Nanobody design against a bacterial rhodanese domain-containing protein

Target sequence: MSVSEQYAYYQHKLAWEMDAWDLFTARQAGENIVVVDGRNARAFQQEHIPGAINLPHRQLSAGTTRHLATDALYVCYCDGIGCNGSTHTALKLLALGFCVKELTGGLVWWKQEGYATNGDAGQSGQEMQCGCR

Starting nanobody, numbered sequentially along the chain: EVQLVESGGGVVQPGGSLRLSCVASRIKVSEYPMAWYRQTPGNQRDWLATILPSGDTYYADSVKGRFTVSRDNAKNTVYLQMNSLRPEDTALYYCRDLLHMYWGQGTLVTVSS

Backbone model:
């Protein structure tokens, strides 16, 4: 990988990802975002980002996504560090023509920042924190 | 801001071929995932094909084997080569930048006898 290729990689990483603050504020502003949980159904049932849909990445196909709106931004996540399921989800959705980004830090960091979660082990949110960007 | 301009639409007989072009400004088509869609009146836009920065291509089942997406980086242009056209391919065709979520204005393809 040349220095110019590495530079382009970091530019694209910044463009194709968002952090928890970005997601929270974009949804508060009413942006047309669909949050996608690429984890299995049991993990989703236990705890997930409010309003997320569960699309386990191994089950993604043209058939399972036929009803999805084409004008939404799909923000994919999984558990966090060491989980690349959201990257697989993002790649499959992108190949099917959807607009996608990944949520940096996944569910773990979402919770670390104090945002609410739903599900059997869901938690109430805390007062919104202003992060450094 | 990004602008996408589709062209190459027209009237063609069943079984014919047509090549659509999408010229981009303010982005390099080689750096972003680009896709083709089509739309008939009263319906949502249907995804047809995607080309990734890697050059990998993907197709909807309805067009696989008949349509080919490609790009020319020097001309900053994405193409859709459409072969074996059928009357049901009649539609307004759009290209799209999947990162910035921009649409072009569309180019009309009519397949009729």
């Amino acid at each position: 990988m040349s220095v110019s290729e590495q530079y382009a990689y970091y530019q694209h990483k910044l463009a194709w990802e968002m952090d928890a603050w970005d997601l929270f504020t974009a949804r508060q502003a009413g942006e047309n975002i669909v949050v996608v949980d690429g984890r299995n159904a049991r993990a989703f049932q236990q705890e997930h980002i409010p309003g997320a849909i569960n699309l386990p990445h191994r089950q993604l196909s043209a058939g399972t996504t036929r009803h999805l709106a084409t004008d939404a931004l799909y923000v994919c996540y999984c558990d966090g560090i060491g989980c690349n399921g959201s990257t697989h989800t993002a790649l499959k959705l992108l190949a099917l023509g959807f607009c996608v980004k990944e949520l940096t830090g996944g569910l773990v960091w979402w919770k670390q920042e104090g945002y609410a979660t739903n599900g059997d082990a869901g938690q109430s949110g805390q007062e919104m924190q202003c992060g450094c960007r | 801001e990004v602008q996408l301009v589709e062209s190459g639409g027209g009237v063609v007989q069943p079984g014919g071929s047509l090549r659509l072009s999408c010229v981009a400004s303010r982005i390099k088509v080689s750096e972003y995932p680009m896709a083709w869609y089509r739309q008939t009146p009263g319906n949502q836009r249907d995804w047809l094909a995607t080309i990734l920065p890697s050059g990998d291509t993907y197709y909807a089942d309805s067009v696989k084997g008949r349509f080919t997406v490609s790009r020319d980086n020097a001309k900053n242009t994405v193409y859709l080569q459409m072969n074996s056209l059928r009357p049901e391919d009649t539609a307004l065709y759009y290209c799209r930048d999947l990162l910035h979520m921009y649409w072009g204005q569309g180019t009309l393809v009519t397949v009729s006898s």

All structures and binding effects described here are computed predictions, not measurements.

1. What does Arg96Val/Met101Val do to the starting nanobody? Predicted binding is much weaker. In the starting design's CDR3 loop, Arg96 hydrogen-bonds to the backbone of target Thr70, and Met101 rests against target Ala72, Leu73 and Cys99. The variant has no reliable pose. Valine is short and lacks a side-chain hydrogen-bond donor, so it may fail in either role. The starting design remains the current lead.

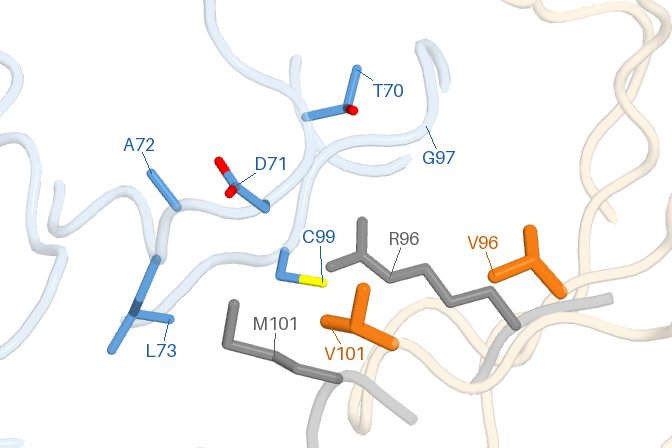
Arg96Val/Met101Val near target Thr70, Ala72, Leu73 and Cys99, with old side chains in gray, new ones in orange and target residues in blue. In every panel, a dashed line is a polar contact in that particular model; the discussion ignores those that don't recur across predictions.

2. How does Leu52Met/Leu99Asp fare? The calculation strongly favors it, and it becomes the current lead. In CDR3, Leu99 lay against target Ala15 and Trp16, whereas Asp99 hydrogen-bonds to that tryptophan. In CDR2, Met52 only grazes target Leu94, which Leu52 packed against. Elsewhere, the binder's Arg45 backbone gains a hydrogen bond to target Thr70, Arg96 gains one to the target Gly97 backbone, and Met101 reaches target Asp71, while Pro33 loosens from Leu94. A polar partner may suit the ring NH of Trp16, though neither substitution is tested alone.

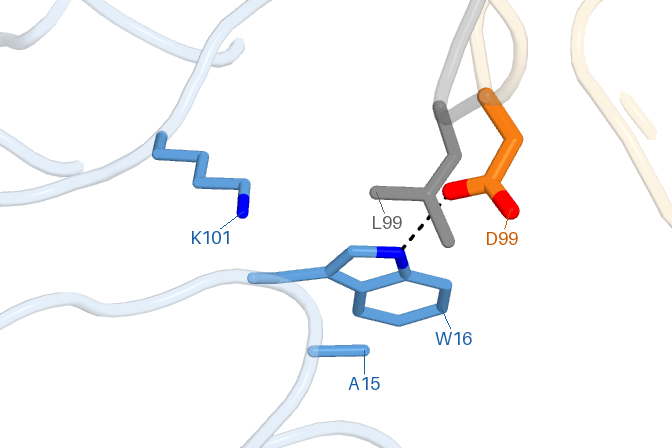
Leu99Asp beside target Ala15, Trp16 and Lys101.

3. What follows from Arg96Leu/Leu98Phe? This design is heavily disfavored by the calculation. In the current lead, Arg96 bonds to the backbone of target Thr70 and Gly97, and its CDR3 neighbor Leu98 sits on target Leu94 and Gly97. No dependable pose emerges for the variant. Leucine cannot make the arginine's bonds, and a phenyl ring may be too bulky at 98.

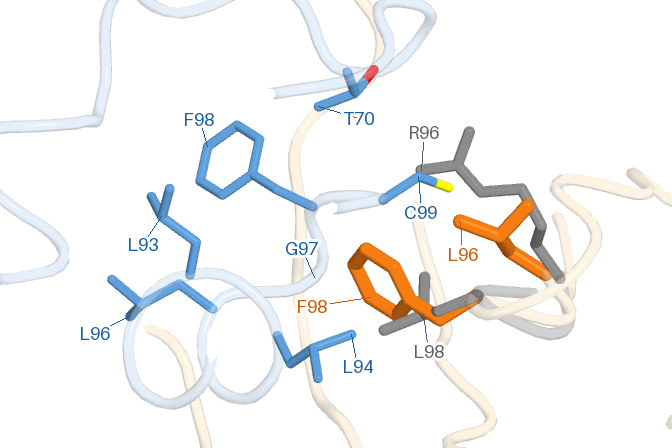
Arg96Leu/Leu98Phe overlaid on the earlier design's pose, near target Thr70, Leu94 and Gly97.

4. How does Arg96Asn/Asp99Val/Met101Tyr compare with the current lead? Its predicted binding is far weaker. The binder's Arg96 backbone-directed bonds, Asp99 bond to target Trp16 and Met101 packing along target Asp71 to Leu73 and Cys99 are all at stake, and the variant cannot be placed with confidence. Asparagine can donate hydrogen bonds but may lack arginine's reach; the other two substitutions could matter as much.

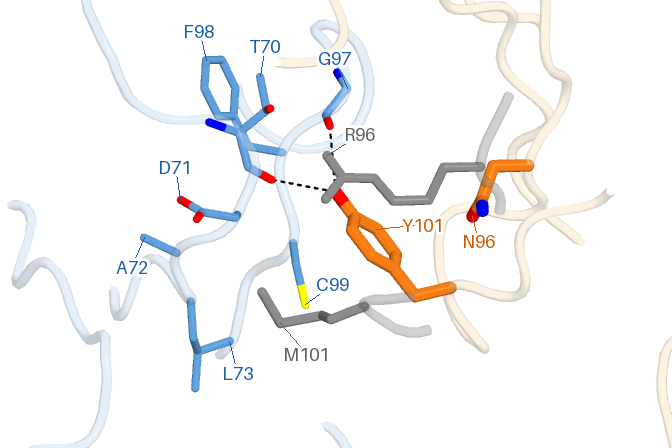
Arg96Asn and Met101Tyr near target Thr70, Asp71, Ala72, Leu73 and Cys99.

5. What is the effect of Pro33Val, in CDR1? Predicted binding is stronger, and this design becomes the current lead. Proline and valine both just brush target Leu94, and the binder's Met101 loses its contact with target Asp71, so the contacts do not explain the gain. Removing proline's backbone constraint may let the loop settle differently.

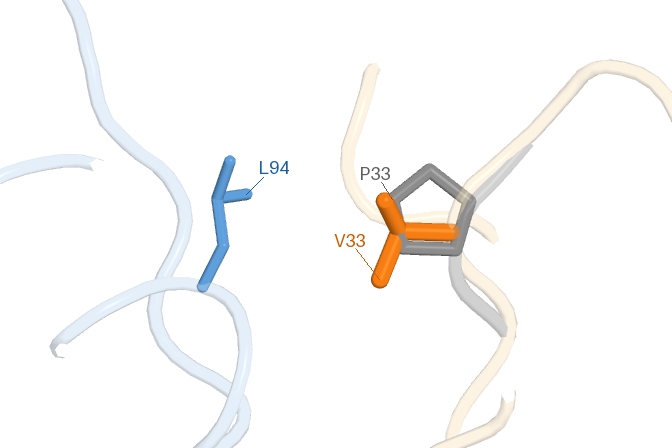
Pro33Val beside target Leu94.

6. What happens with Leu98Gly? The calculation strongly disfavors it. The binder's Leu98 covers target Leu94, Gly97 and Cys99, where a helix gives way to a loop; glycine keeps only a faint touch on Cys99. Framework Gln44 also loses its hydrogen bond to the target Thr70 backbone. This single substitution suggests that the leucine side chain fills an important nonpolar space.

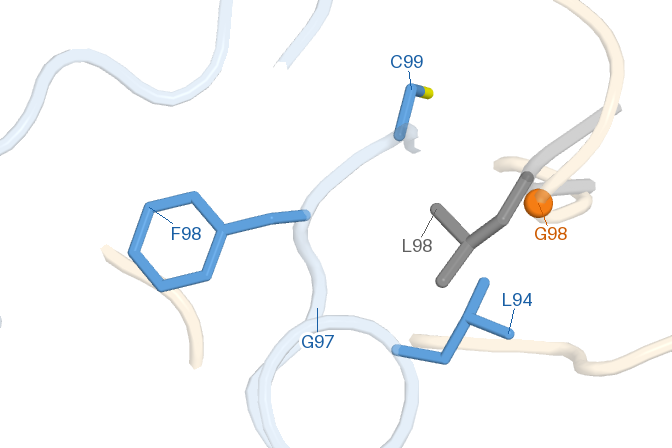
Leu98Gly with target Leu94, Gly97, Phe98 and Cys99.

7. Where does Leu98Met/Asp99Gln/Met101Gly leave predicted binding? It is much weaker. The binder's Met98 retains target Gly97 and Cys99 but trades Leu94 for Phe98. Gln99 lies against target Trp16, as Asp99 does in the current lead. Gly101 gives up target Ala72 and Leu73 and scarcely meets Cys99, and Arg96 loses its bond to the Gly97 backbone. Lost nonpolar packing at binder positions 98 and 101 is a plausible cause.

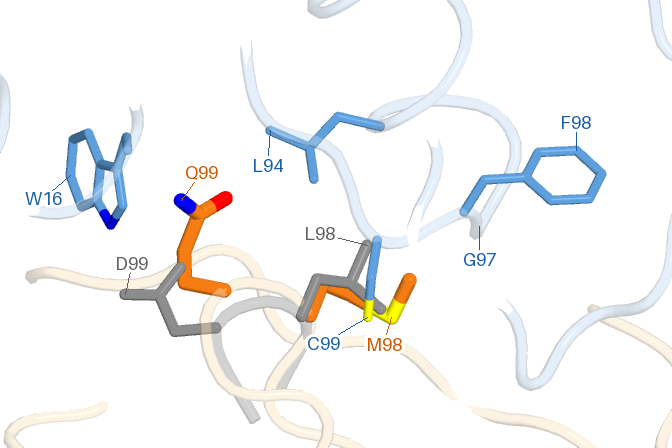
Leu98Met and Asp99Gln near target Trp16, Leu94, Gly97, Phe98 and Cys99.

8. What does Asp99Gln do on its own? Predicted binding is essentially unchanged, and the current lead keeps Asp99. Glutamine preserves the packing against target Trp16 and adds a hydrogen bond to it, without a net benefit. A negative charge therefore seems unnecessary here, and the loss in design 7 probably arises from its other substitutions.

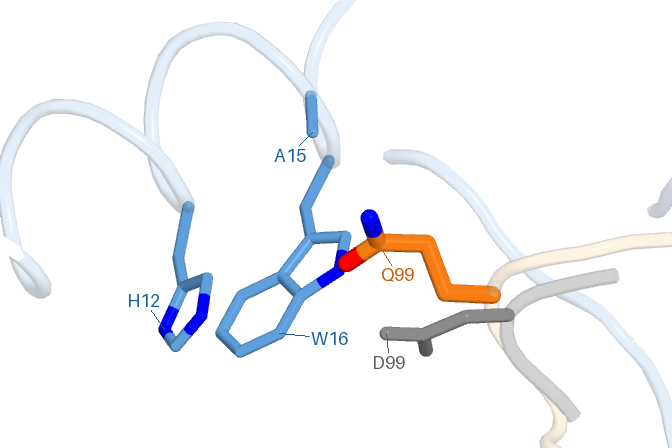
Asp99Gln beside target His12, Ala15 and Trp16.

9. How is Val33Thr/Met52Ile/Arg96Gly judged? It is sharply disfavored by the calculation. In the current lead, Val33 only skims target Leu94 and Met52 has no lasting contact, while Arg96 bonds to the backbone of target Thr70 and Gly97. The variant yields no trustworthy pose. Removing the arginine is the likeliest cause, although this design does not isolate it.

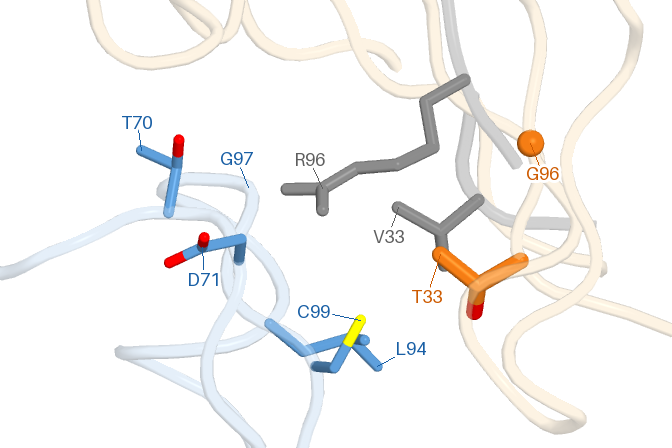
Val33Thr and Arg96Gly near target Thr70, Leu94 and Gly97.

10. What comes of Leu98Ile? Predicted binding becomes far weaker. Isoleucine still meets target Gly97 and Cys99 but misses Leu94. The binder's Arg96 also loses its bond to the Gly97 backbone, and Met101 leaves target Ala72. The two isomers are similarly hydrophobic, so shape appears to matter: isoleucine branches closer to the backbone, which may shift its neighbors.

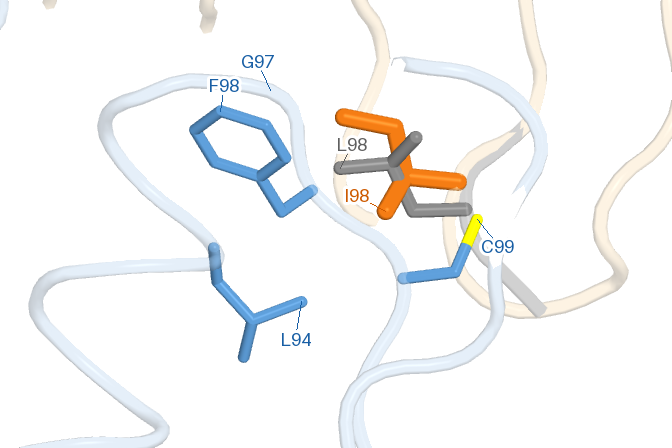
Leu98Ile with target Leu94, Gly97, Phe98 and Cys99.

11. How does Tyr32Asn/Ser54Asp/His100Asn perform? The calculation favors it, making it the current lead. Binder positions 32 in CDR1 and 54 in CDR2 have no persistent target contact before or after, and position 100 in CDR3 loses a marginal one with target Cys99. Val33 now packs against target Leu94, but Tyr37 loses its packing on target Thr70, Arg96 its bond to Gly97, and Met101 its contact with Ala72. These mixed changes do not account for the gain, and no one substitution can be credited.

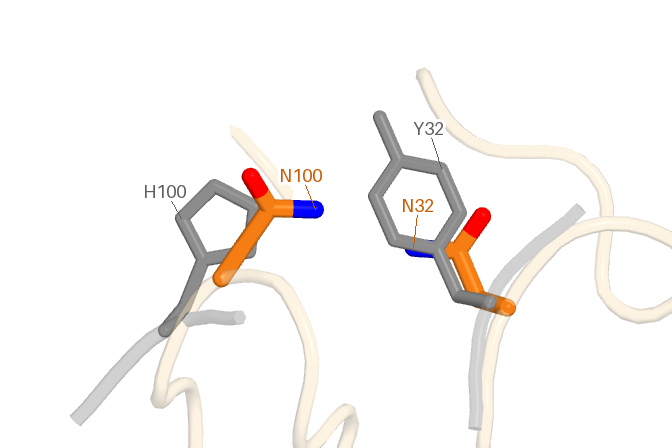
Tyr32Asn and His100Asn, with no target residue close enough to be drawn.

12. What results from Val33Ser/Leu98Met/Met101Gly? Much weaker binding is predicted. In the current lead, Val33 and Leu98 both pack against target Leu94, while Met101 covers target Leu73 and Cys99. The variant's placement is uncertain. Serine and glycine remove nonpolar surface, which may be the cause, and the substitutions at 98 and 101 repeat those of design 7.

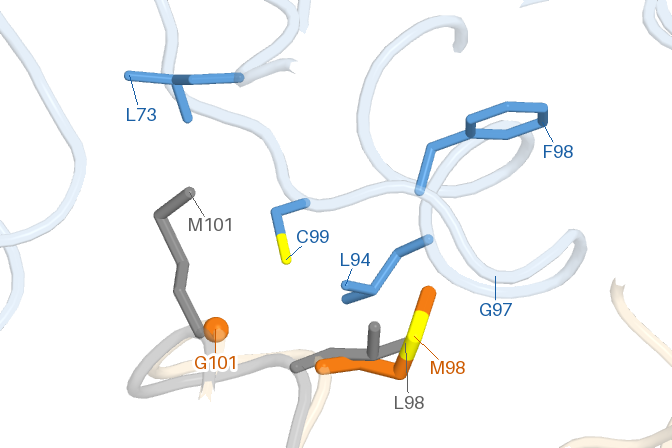
Leu98Met and Met101Gly overlaid on the earlier design's pose, near target Leu73, Leu94, Gly97 and Cys99.

13. What does the calculation make of Arg96Tyr/Met101Leu? It disfavors the pair by a wide margin. The binder's Arg96 bonds to the target Thr70 backbone and Met101 lies on target Leu73 and Cys99, but the variant has no credible pose. Tyrosine offers a hydrogen-bond donor on a rigid, uncharged ring, perhaps a poor stand-in for arginine. Leucine stays nonpolar but is less pliable than methionine.

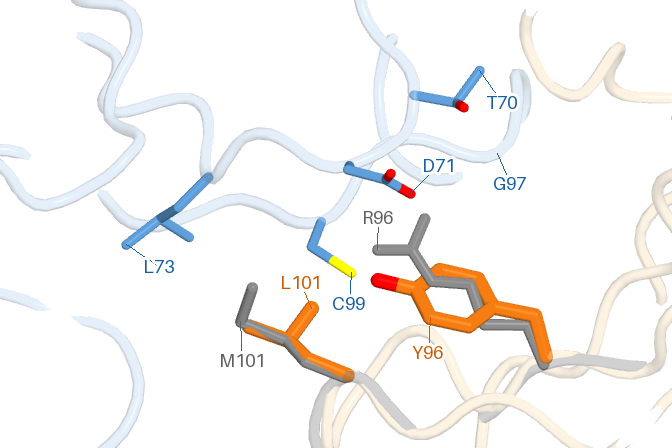
Arg96Tyr/Met101Leu overlaid on the earlier design's pose, near target Thr70, Leu73 and Cys99.

14. What is the outcome for Arg96Asp/Leu98Ile? Predicted binding is again far weaker, and the pose is unresolved. Aspartate cannot donate the binder's hydrogen bond to the target Thr70 backbone, and it would bring negative charge near target Asp71. Isoleucine at 98 was already costly alone in design 10, so the aspartate's share is unknown.

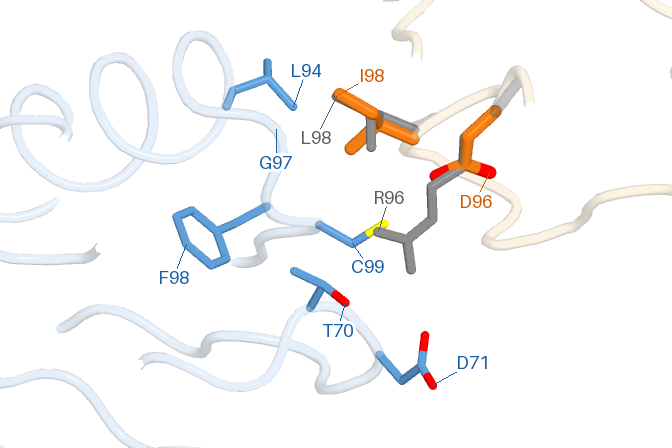
Arg96Asp/Leu98Ile overlaid on the earlier design's pose, near target Thr70, Asp71, Leu94 and Cys99.

15. How does Thr50Ile/Leu98Asn/Asp99Lys turn out? The calculation weighs heavily against it. In the current lead, CDR2 residue Thr50 packs against target Ala95 and hydrogen-bonds to its backbone, Leu98 covers the patch around target Leu94, and Asp99 rests on target Trp16. No firm pose is found for the variant. Isoleucine lacks threonine's hydroxyl, asparagine is polar and lysine reverses a charge; any of these could contribute.

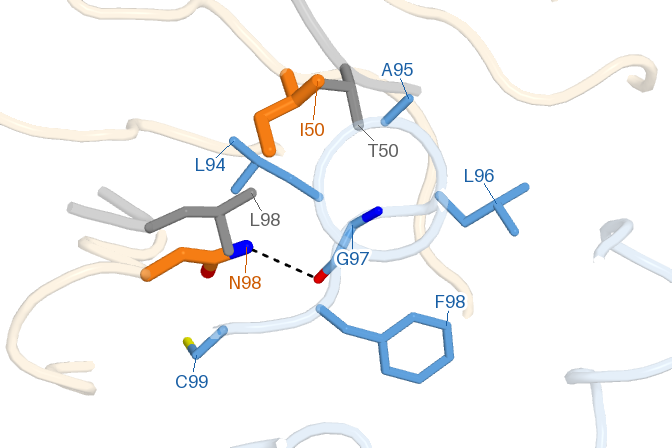
Thr50Ile and Leu98Asn near target Leu94, Ala95, Gly97 and Cys99.

16. What does Leu98Asp do? It makes predicted binding much weaker. Leucine's packing on target Leu94, Gly97 and Cys99 gives way to no well-defined pose. Aspartate branches at the same carbon as leucine, but burying its charge on this patch would probably be costly. Together with glycine and isoleucine, it suggests that this binder position needs both leucine's shape and its nonpolar character.

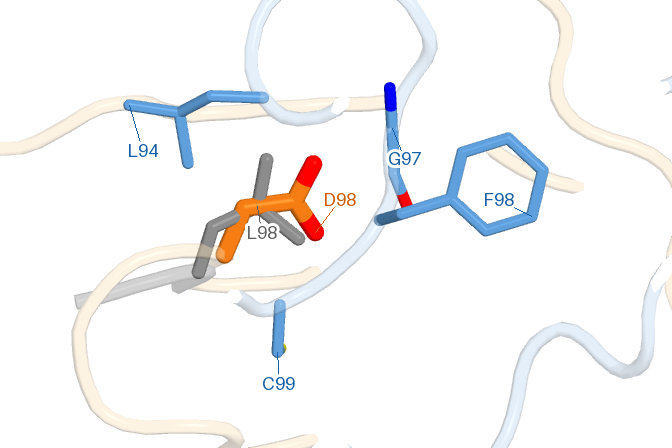
Leu98Asp overlaid on the earlier design's pose, near target Leu94, Gly97, Phe98 and Cys99.

17. What happens with Arg96Pro/Leu98Ser/Asp99Gly? The design is strongly disfavored by the calculation. The replaced binder residues engage target Thr70, the Leu94 patch and Trp16, respectively, and the variant cannot be positioned reliably. Besides removing those side chains, proline and glycine may reshape CDR3 itself.

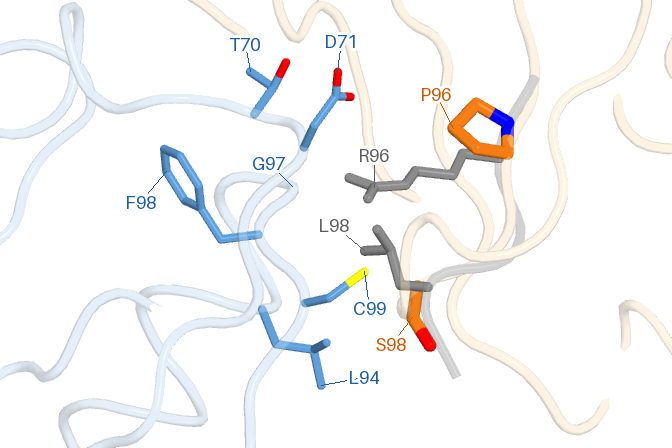
Arg96Pro and Leu98Ser near target Thr70, Leu94, Gly97 and Cys99.

The best design overall is design 11, which carries Tyr32Asn/Pro33Val/Leu52Met/Ser54Asp/Leu99Asp/His100Asn. Its predicted binding is far stronger than that of the starting nanobody, and its interface is modelled with confidence.

Final sequence: EVQLVESGGGVVQPGGSLRLSCVASRIKVSENVMAWYRQTPGNQRDWLATIMPDGDTYYADSVKGRFTVSRDNAKNTVYLQMNSLRPEDTALYYCRDLDNMYWGQGTLVTVSS

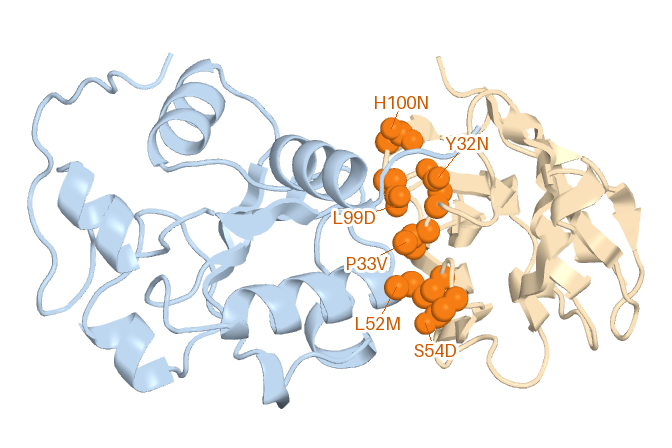
The whole final complex, with the target in pale blue, the binder in pale orange and side chains that differ from the start as orange spheres.

On this target, the predictions favor nonpolar cover of the surface from Leu94 to Cys99 and the nearby strand residue Leu73. The clearest requirement is leucine at binder position 98. Valine is preferred to proline at 33, where it ends up beside target Leu94, and Met101 spans target Leu73 and Cys99. Binder Trp47 packs against target Leu96 and Gly97, and Tyr58 against Ala95, while Thr50 and Tyr37 hydrogen-bond to the backbone of Ala95 and Gly97, respectively.

The target loop around Thr70 takes polar partners in the final model. Binder Arg96 bonds to the Thr70 backbone, Gln44 to Leu68 and Thr70, and the Arg45 backbone to Thr70. Target Asp71 forms a salt bridge with Arg45 and a hydrogen bond with Trp103. These framework residues are never varied, so their importance is inferred from the structure. Opposite target Trp16, aspartate and glutamine serve about equally at binder position 99.

The predictions argue against removing the side chain at binder position 98, moving its branch point or giving it a negative charge. They also favor keeping Arg96 and Met101, since every design that replaces either is much worse, although neither is changed alone. The room for improvement appears to lie at the edges of the interface, with these central CDR3 residues left intact.